# A nanobody on the HslJ surface: reading an interface residue by residue

## The surface being covered

The binder, a 125-residue nanobody, covers a largely greasy patch of heat shock protein HslJ from Porphyromonas cangingivalis, where strand, loop and helix meet. The poses and the verdicts below are a prediction model's view of the interface; nothing here has been measured in a lab.

Target sequence: MKQIVSSILVAAAFILTACQPKEQKTTVAELEGSWQIVKVNDVMTPDTLLDESYISFDLTLQTISGKASCNLFNASFEKDEKEADKFSFAPIATTMMACPHLDFERQILDALQSSVQVARDGEGFVLLDENGNKSIFLKAMKATSADRQ

Starting nanobody sequence: QVQLVESGGGSVQAGGSLRLSCAASGTTDSIILIGWFRQAPGKEREGVAALFIKIGSRYYADSVKGRFTVSLDNAKNTVYLQMNSLKPEDTALYYCAATALTRGSRSPLLPYQYWGQGTQVTVSA

Modelled complex:
Amino acid sequence: MKQIVSSILVAAAFILTACQPKEQKTTVAELEGSWQIVKVNDVMTPDTLLDESYISFDLTLQTISGKASCNLFNASFEKDEKEADKFSFAPIATTMMACPHLDFERQILDALQSSVQVARDGEGFVLLDENGNKSIFLKAMKATSADRQ
Amino acid sequence: QVQLVESGGGSVQAGGSLRLSCAASGTTDSIILIGWFRQAPGKEREGVAALFIKIGSRYYADSVKGRFTVSLDNAKNTVYLQMNSLKPEDTALYYCAATALTRGSRSPLLPYQYWGQGTQVTVSA
């Protein structure tokens, strides 16, 4: 007459809750359209600059265009032939017009130029440099009535 | 090697119009961006308009938006600045400048490498 050990371990629950989501490889094709730049390296885009910090990818023309808080920029880009999540930007041209100099503009442009890979980041994307560091964080631009051109 | 020559400057009364021309010669296939700048006496040079050649995107400073228009004539390798509703504050020496492709280095910003000699615009009250 010995006690019954009723120690049902939750070990099965641990194993079964270790979801292994099928990792969907992000492709450069998913970048088509316009994206707000919400963070550059470790620096959050200031709230006053969020509407002035954006990038558009045009996969048909193979170009990027956008605004780096002050100046407009443009470059050609090419998708990598072997890795669908990799790309390269040609040297980025910028308007360099008379406007306040912003250290943040330079940070955007430097981080963009070094970007070579895209990964998903929540509901948005992140661009990575060749060392795998997160360089540019992107969220879909909110639809606004001001964007009717 | 790109050469830029401005023309079309002159004197005009306020409310008038002028069209500046920027004729490009040399290795013009390498040009990706043309900008218009101006400098009034005693002031810093400022950009007023720009055109990305391939995609046609245009930039205008707030002070000239709605009054100035930049355009391209590919057949003549010439960029125009149409200046309407001119004001005395538009009086300046106007320059065109070009950015050409650099070698694909890690330089994210391309400076304006080529500059014209300038053409004077004078707007009297």

Numbering runs sequentially along each chain, not by an antibody scheme. On the target, the patch combines strand residues L72, F73 and N74, the loop from P91 to M97, and helix residues L109, D110 and Q113.

In the starting pose, the binder's CDR2 lies over the strands: F52 touches F73, N74 and A93, I55 touches N74, and Y59 reaches L72, T95 and M97. I32 in CDR1 meets A93. CDR3 supplies the rest, with P108 and L109 on the helix, L110 against P91 and A93, and Y112 packing on T95 and M96 while its side chain hydrogen-bonds to the backbone of T95.

## CDR1 and CDR2 beside the target's loop

Step 1 is L33S/Y59E, one substitution in CDR1 and one in CDR2. Bearing both, the binder is predicted to bind the target far less strongly, so the starting design remains the working design. L33 only grazes T94 and T95, but Y59 packs on L72, T95 and M97. The variant has no pose reliable enough to read. A likely reason is that a charged glutamate suits that greasy contact poorly, though the two changes are not separated.

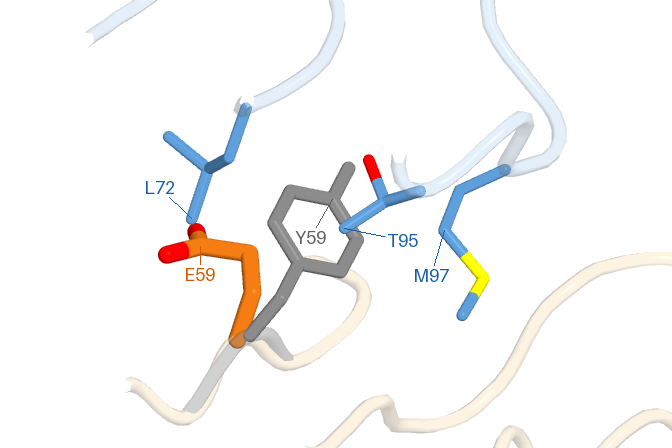
Close-up of Y59E laid onto the earlier design's pose, with the old side chain in gray, the new one in orange and the target's L72, T95 and M97 in blue. Throughout, dashed lines are the polar contacts of just the one model drawn; the text counts only contacts that most of the models share.

## CDR3 positions 104 and 112, with CDR2 position 54

Step 2 is G104F/Y112L, both in CDR3. The predicted effect on binding is strongly negative, and the working design stays as it was. G104 has no steady contact with the target, whereas Y112 packs on T95 and M96 and hydrogen-bonds through its side chain to the backbone of T95. Leucine is greasy but cannot make that hydrogen bond, which may explain part of the loss. The model gives no dependable pose for the variant.

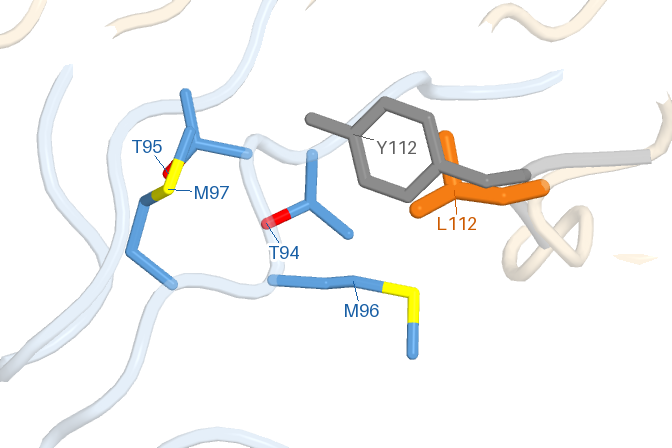
Close-up of Y112L laid onto the earlier design's pose, with target residues T94, T95, M96 and M97.

Step 3 is G104S/Y112I, at the same two positions. Predicted affinity turns out much lower, and the pair is not carried forward. Isoleucine, like leucine, lacks both the aromatic ring and the hydroxyl of Y112, so the same inference applies. With position 104 changed as well, the blame cannot be assigned, and again the pose is too uncertain to show new contacts.

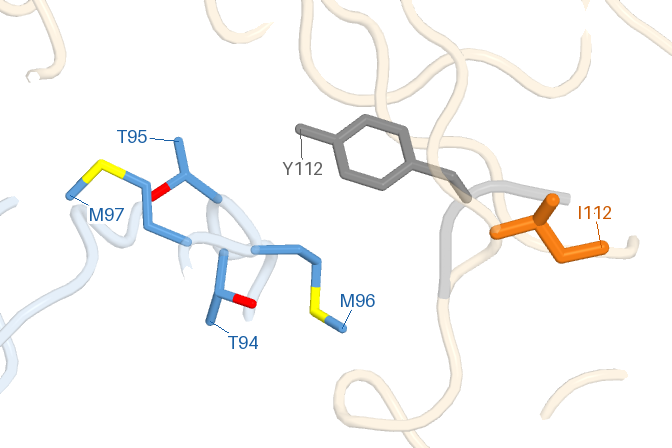
Close-up of Y112I, with target residues T94, T95, M96 and M97.

Step 4 is K54R/G104N, in CDR2 and CDR3. Versus the working design, this variant is predicted to bind better, and it becomes the new working design. Neither residue has a steady target contact before or after. The visible gain is elsewhere: the backbone of P108 now hydrogen-bonds with the backbone of I92 on the target. How the substitutions bring this about, or which matters, the contacts do not say.

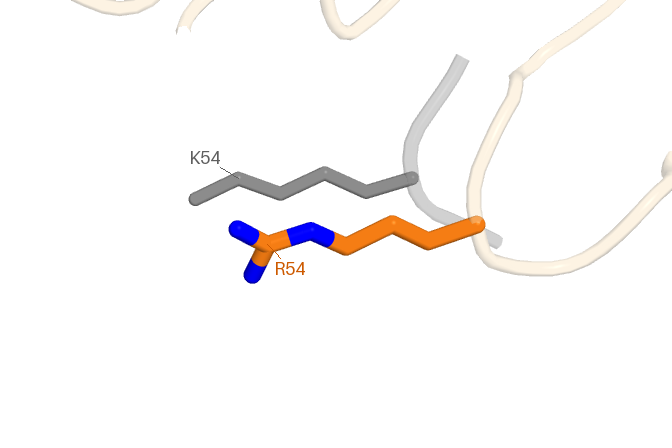
Close-up of K54R, with no target residue close enough to be drawn.

## The aromatic side chains of CDR2, and their neighbors

Step 5 is F52Y/Y59N, both in CDR2. The variant shows far poorer predicted binding, and the working design is kept. F52 covers L72, F73, N74, A93 and T94; Y59 packs on L72, T95 and M97. Asparagine is smaller and more polar than tyrosine, so it probably covers less of that greasy surface. F52Y keeps the ring but adds a hydroxyl, and its share of the loss is unknown. No trustworthy pose emerges.

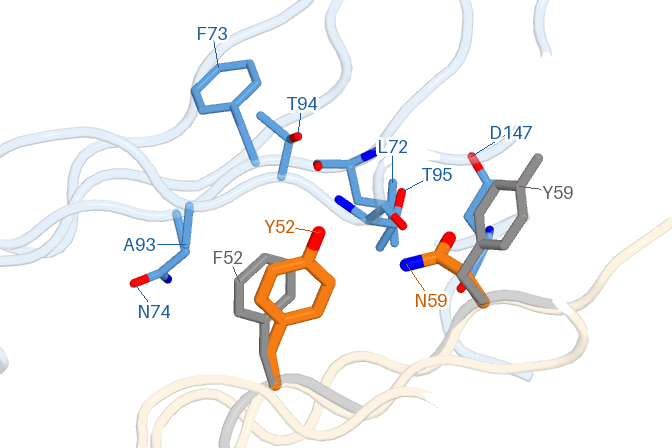
Close-up of F52Y and Y59N laid onto the earlier design's pose, with target residues L72, F73, N74, A93, T94, T95 and D147.

Step 6 is P108D/Y112F, both in CDR3. Bearing these substitutions, the binder is predicted to bind far less strongly, and they are dropped. P108 packs on the target's Q113 and holds the backbone hydrogen bond with I92. Phenylalanine keeps the ring of Y112 but not its hydroxyl, so the side chain's hydrogen bond to the T95 backbone cannot form. That is a plausible cause, but P108D could contribute equally, and the pose is unresolved.

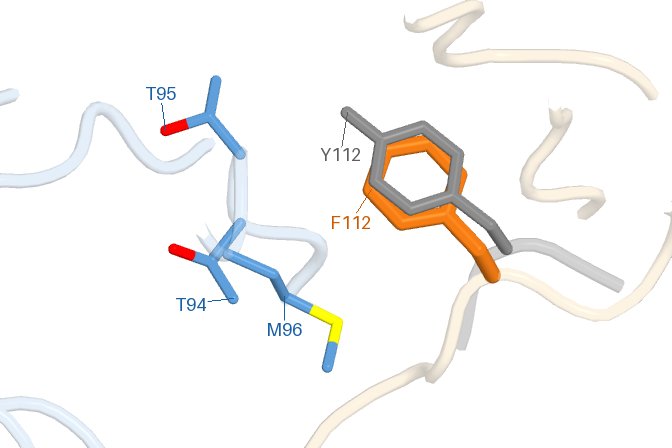
Close-up of Y112F, with target residues T94, T95 and M96.

Step 7 is I32W/F52M, in CDR1 and CDR2. The predicted effect on binding is strongly negative, leaving the working design unchanged. I32 packs on A93, and F52 spans the strand residues and A93 to T94. Methionine is greasy but not aromatic, and may replace the broad face of phenylalanine poorly. Tryptophan is much bulkier than isoleucine, so either change could be at fault. The model settles on no clear arrangement.

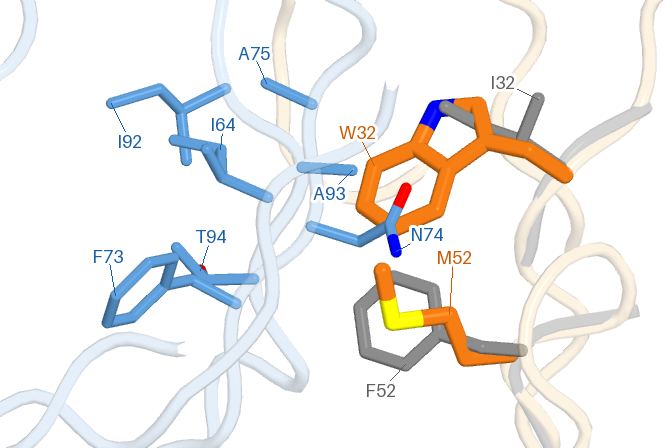
Close-up of F52M and I32W laid onto the earlier design's pose, with target residues I64, F73, N74, A75, I92, A93 and T94.

## CDR3, from position 105 to 113

Step 8 is S105D/Q113K, both on the binder's CDR3. Predicted affinity turns out higher, and the variant becomes the working design. S105 merely brushes P91, and D105 has no steady contact; position 113 of the binder has none before or after. Elsewhere, the binder's L109 gains packing on the target's Q113, while I32 loses A93. These contacts do not explain the improvement in any direct way.

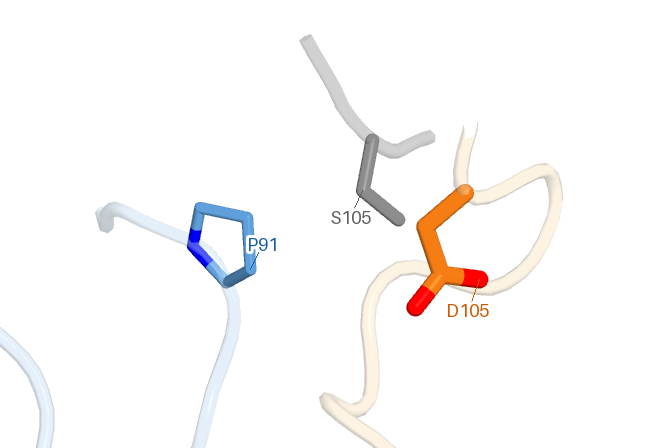
Close-up of S105D, with target residue P91.

Step 9 is P108L/Y112D, again in CDR3. Versus the working design, it is predicted to bind far worse, and it is set aside. The old residues supply the backbone hydrogen bond with I92, the packing on the target's Q113, and the packing and side-chain hydrogen bond at T95. Aspartate is polar but small and charged, and has no ring to cover T95 and M96, a likely handicap. P108L clouds the reading, as does the lack of a confident pose.

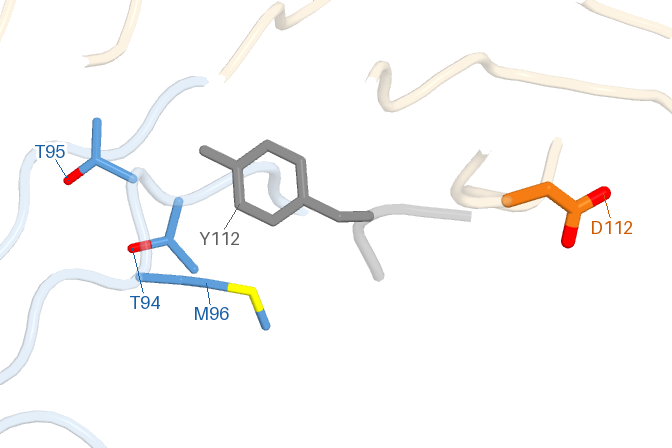
Close-up of Y112D laid onto the earlier design's pose, with target residues T94, T95 and M96.

## CDR2 over the strands

Step 10 is I55Y/R58L, both in CDR2. The variant shows far poorer predicted binding, and the working design stands. I55 packs on N74, while R58 makes only a marginal contact with L72. Tyrosine is larger than isoleucine and may not fit the same space, but this is tentative: the pose cannot be read with confidence, and R58L is not tested apart from it.

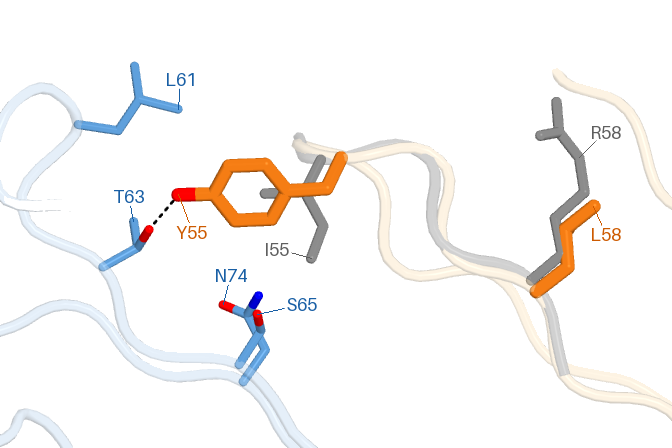
Close-up of I55Y and R58L, with target residues L61, T63, S65 and N74.

Step 11 is F52L/R54K, also in CDR2. Bearing them, the binder is predicted to bind far less strongly, and neither is kept. F52 packs on L72, F73, N74 and A93; R54 just grazes L61. Lysine at 54 is what the starting design carries, in a readable pose, so suspicion leans toward F52L. Leucine is greasy but smaller and without a ring, although the pair does not prove the point.

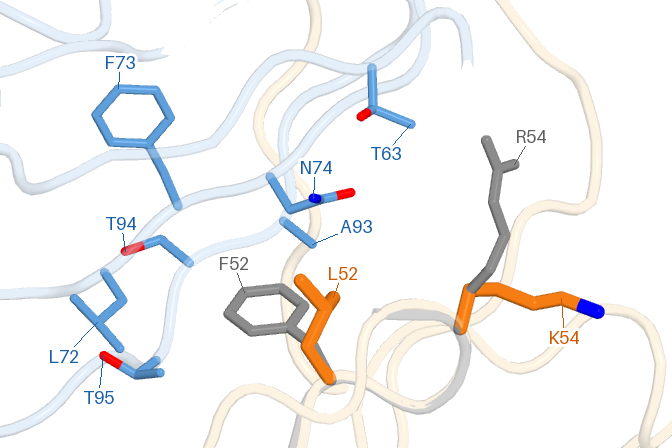
Close-up of F52L and R54K laid onto the earlier design's pose, with target residues T63, L72, F73, N74, A93, T94 and T95.

Step 12 is F52V/R54I, at the same positions. The predicted effect is strongly negative, and the working design remains. Valine is smaller still than leucine, and probably leaves much of the surface under F52 uncovered. R54I also removes a positive charge, so the cause stays shared, and the model finds no secure pose in which to check.

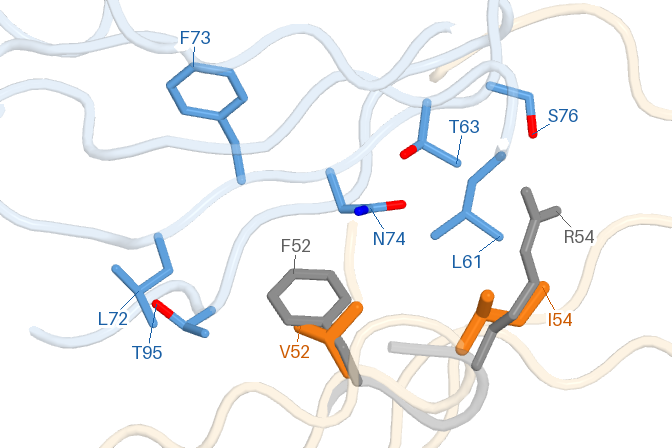
Close-up of F52V and R54I laid onto the earlier design's pose, with target residues L61, T63, L72, F73, N74, S76 and T95.

## CDR1 position 33 with CDR3 positions 109 and 112

Step 13 is L33I/L109R/Y112F. Predicted affinity turns out much lower, and the triple change is rejected. L33 now packs on T94 and T95, the binder's L109 sits on the target's I92, L109 and Q113, and Y112 holds T95 and M96. A charged arginine in place of a greasy leucine is a reasonable suspect, as is the lost Y112 hydroxyl. Three simultaneous changes and an unreliable pose leave it open.

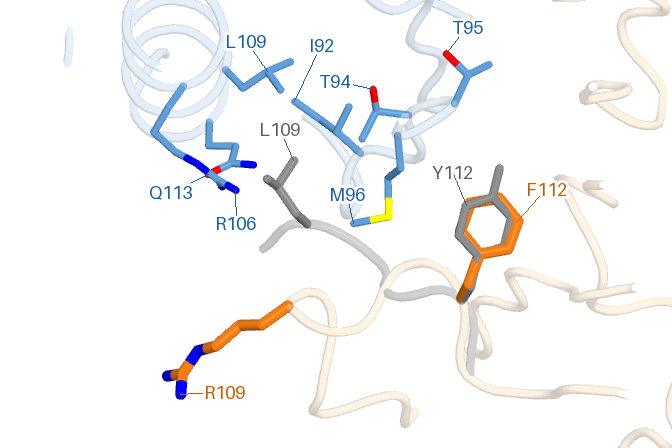
Close-up of L109R and Y112F laid onto the earlier design's pose, with target residues I92, T94, T95, M96, R106, L109 and Q113.

## CDR2 position 57 and CDR3

Step 14 is S57L/R103P, in CDR2 and CDR3. Versus the working design, it is predicted to bind better, and it is carried forward. S57 has no steady contact, but L57 packs on L72, a greasy side chain meeting another, which plausibly helps. Position 103 touches nothing steadily in either form, so any contribution from proline is not visible.

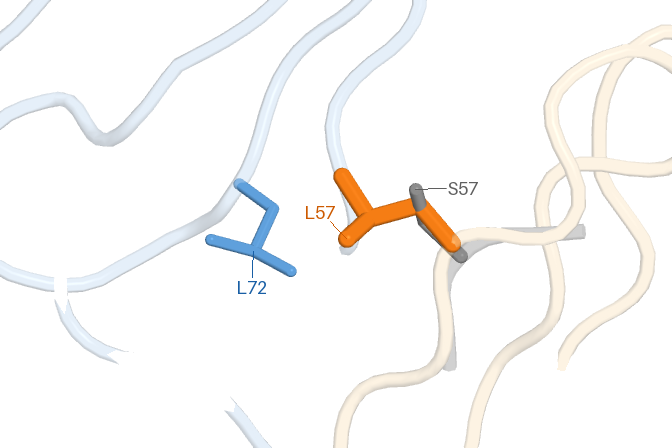
Close-up of S57L, with target residue L72.

Step 15 is L57W/L109D, again pairing CDR2 with CDR3. The variant shows far poorer predicted binding, and the working design is retained. Here the pose is readable, but shifted. W57 keeps L72 and adds S65, G66 and A146, while D109 loses the target's I92, L109 and Q113. P108 loses its I92 hydrogen bond and its Q113 packing, and L110 loses P91. A charged side chain probably fits the greasy site at 109 badly; extra contacts at 57 do not make up for the losses.

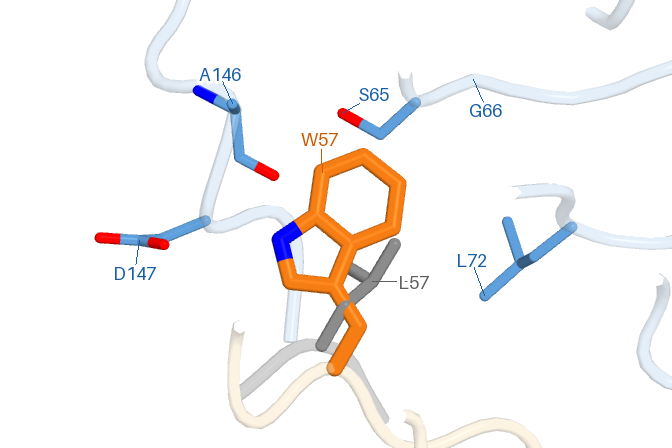
Close-up of L57W, with target residues S65, G66, L72, A146 and D147.

## F52 and the CDR3 loop

Step 16 is F52A/L110V, in CDR2 and CDR3. Bearing this pair, the binder is predicted to bind far less strongly, and the pair is discarded. F52 covers L72, F73, N74, A93 and T95; L110 packs on P91, I92 and A93, and its backbone hydrogen-bonds with that of I92. Alanine removes nearly all of the phenylalanine side chain, a likely large loss of packing. L110V is a milder trim, but its effect is not isolated, and no sound pose is available.

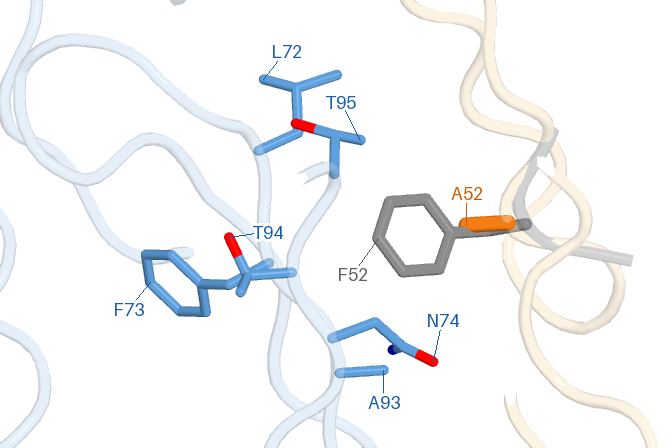
Close-up of F52A laid onto the earlier design's pose, with target residues L72, F73, N74, A93, T94 and T95.

Step 17 is A100V/L109F/P111E, all in CDR3. The predicted effect on binding is positive, and the variant replaces the working design. F109 keeps the same partners as L109: the target's I92, L109 and Q113. Position 100 has no steady contact, and 111 only skims M96 in either form. F37 gains M97 and F52 gains T94, while L33 loses T94 and Y59 loses a hydrogen bond to the C70 backbone. The larger greasy ring at 109 may help, but the mixed changes do not single it out.

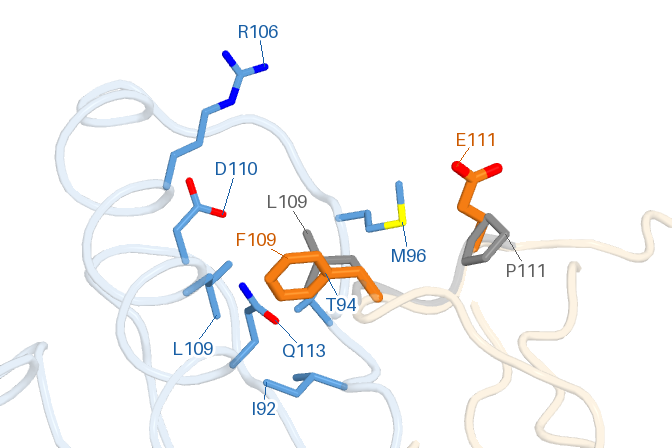
Close-up of L109F and P111E, with target residues I92, T94, M96, R106, L109, D110 and Q113.

The step 17 variant is the overall best, predicted to bind far better than the starting design.

Final nanobody sequence: QVQLVESGGGSVQAGGSLRLSCAASGTTDSIILIGWFRQAPGKEREGVAALFIRIGLRYYADSVKGRFTVSLDNAKNTVYLQMNSLKPEDTALYYCAATVLTPNDRSPFLEYKYWGQGTQVTVSA

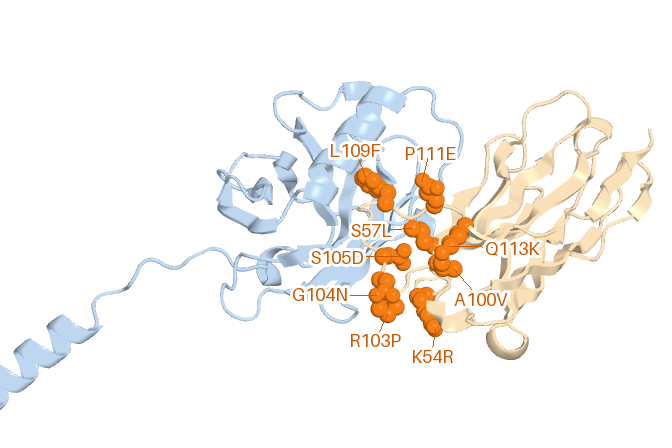
The whole final complex, with the target in pale blue, the binder in pale orange and the side chains that differ from the start as orange spheres.

## What this target wants from a binder

The predictions favor a greasy, partly aromatic binder surface, anchored by CDR2 on the strands and by CDR3 on the loop and helix. At 52, phenylalanine is the side chain to keep: tyrosine, methionine, leucine, valine and alanine all appear in much weaker variants, though always with a partner. At 59, tyrosine is favored over glutamate or asparagine, with the same caveat. Leucine at 57 adds a fitting contact with L72.

In CDR3, Y112 offers both a ring and a hydroxyl. Leucine, isoleucine, phenylalanine and aspartate each lack at least one of these, and every variant carrying them falls far behind, never with Y112 changed alone. Position 109 accepts leucine or phenylalanine, while arginine and aspartate occur only in losing combinations, so charge there is best avoided. P108 and L110 are also worth keeping for their backbone hydrogen bonds with I92, although their replacements are never tested alone.

Positions with little or no target contact, such as 54, 103, 105 and the binder's 113, leave more freedom. Some changes there accompany predicted gains that the contacts cannot explain, so they are better treated as options to test than as rules.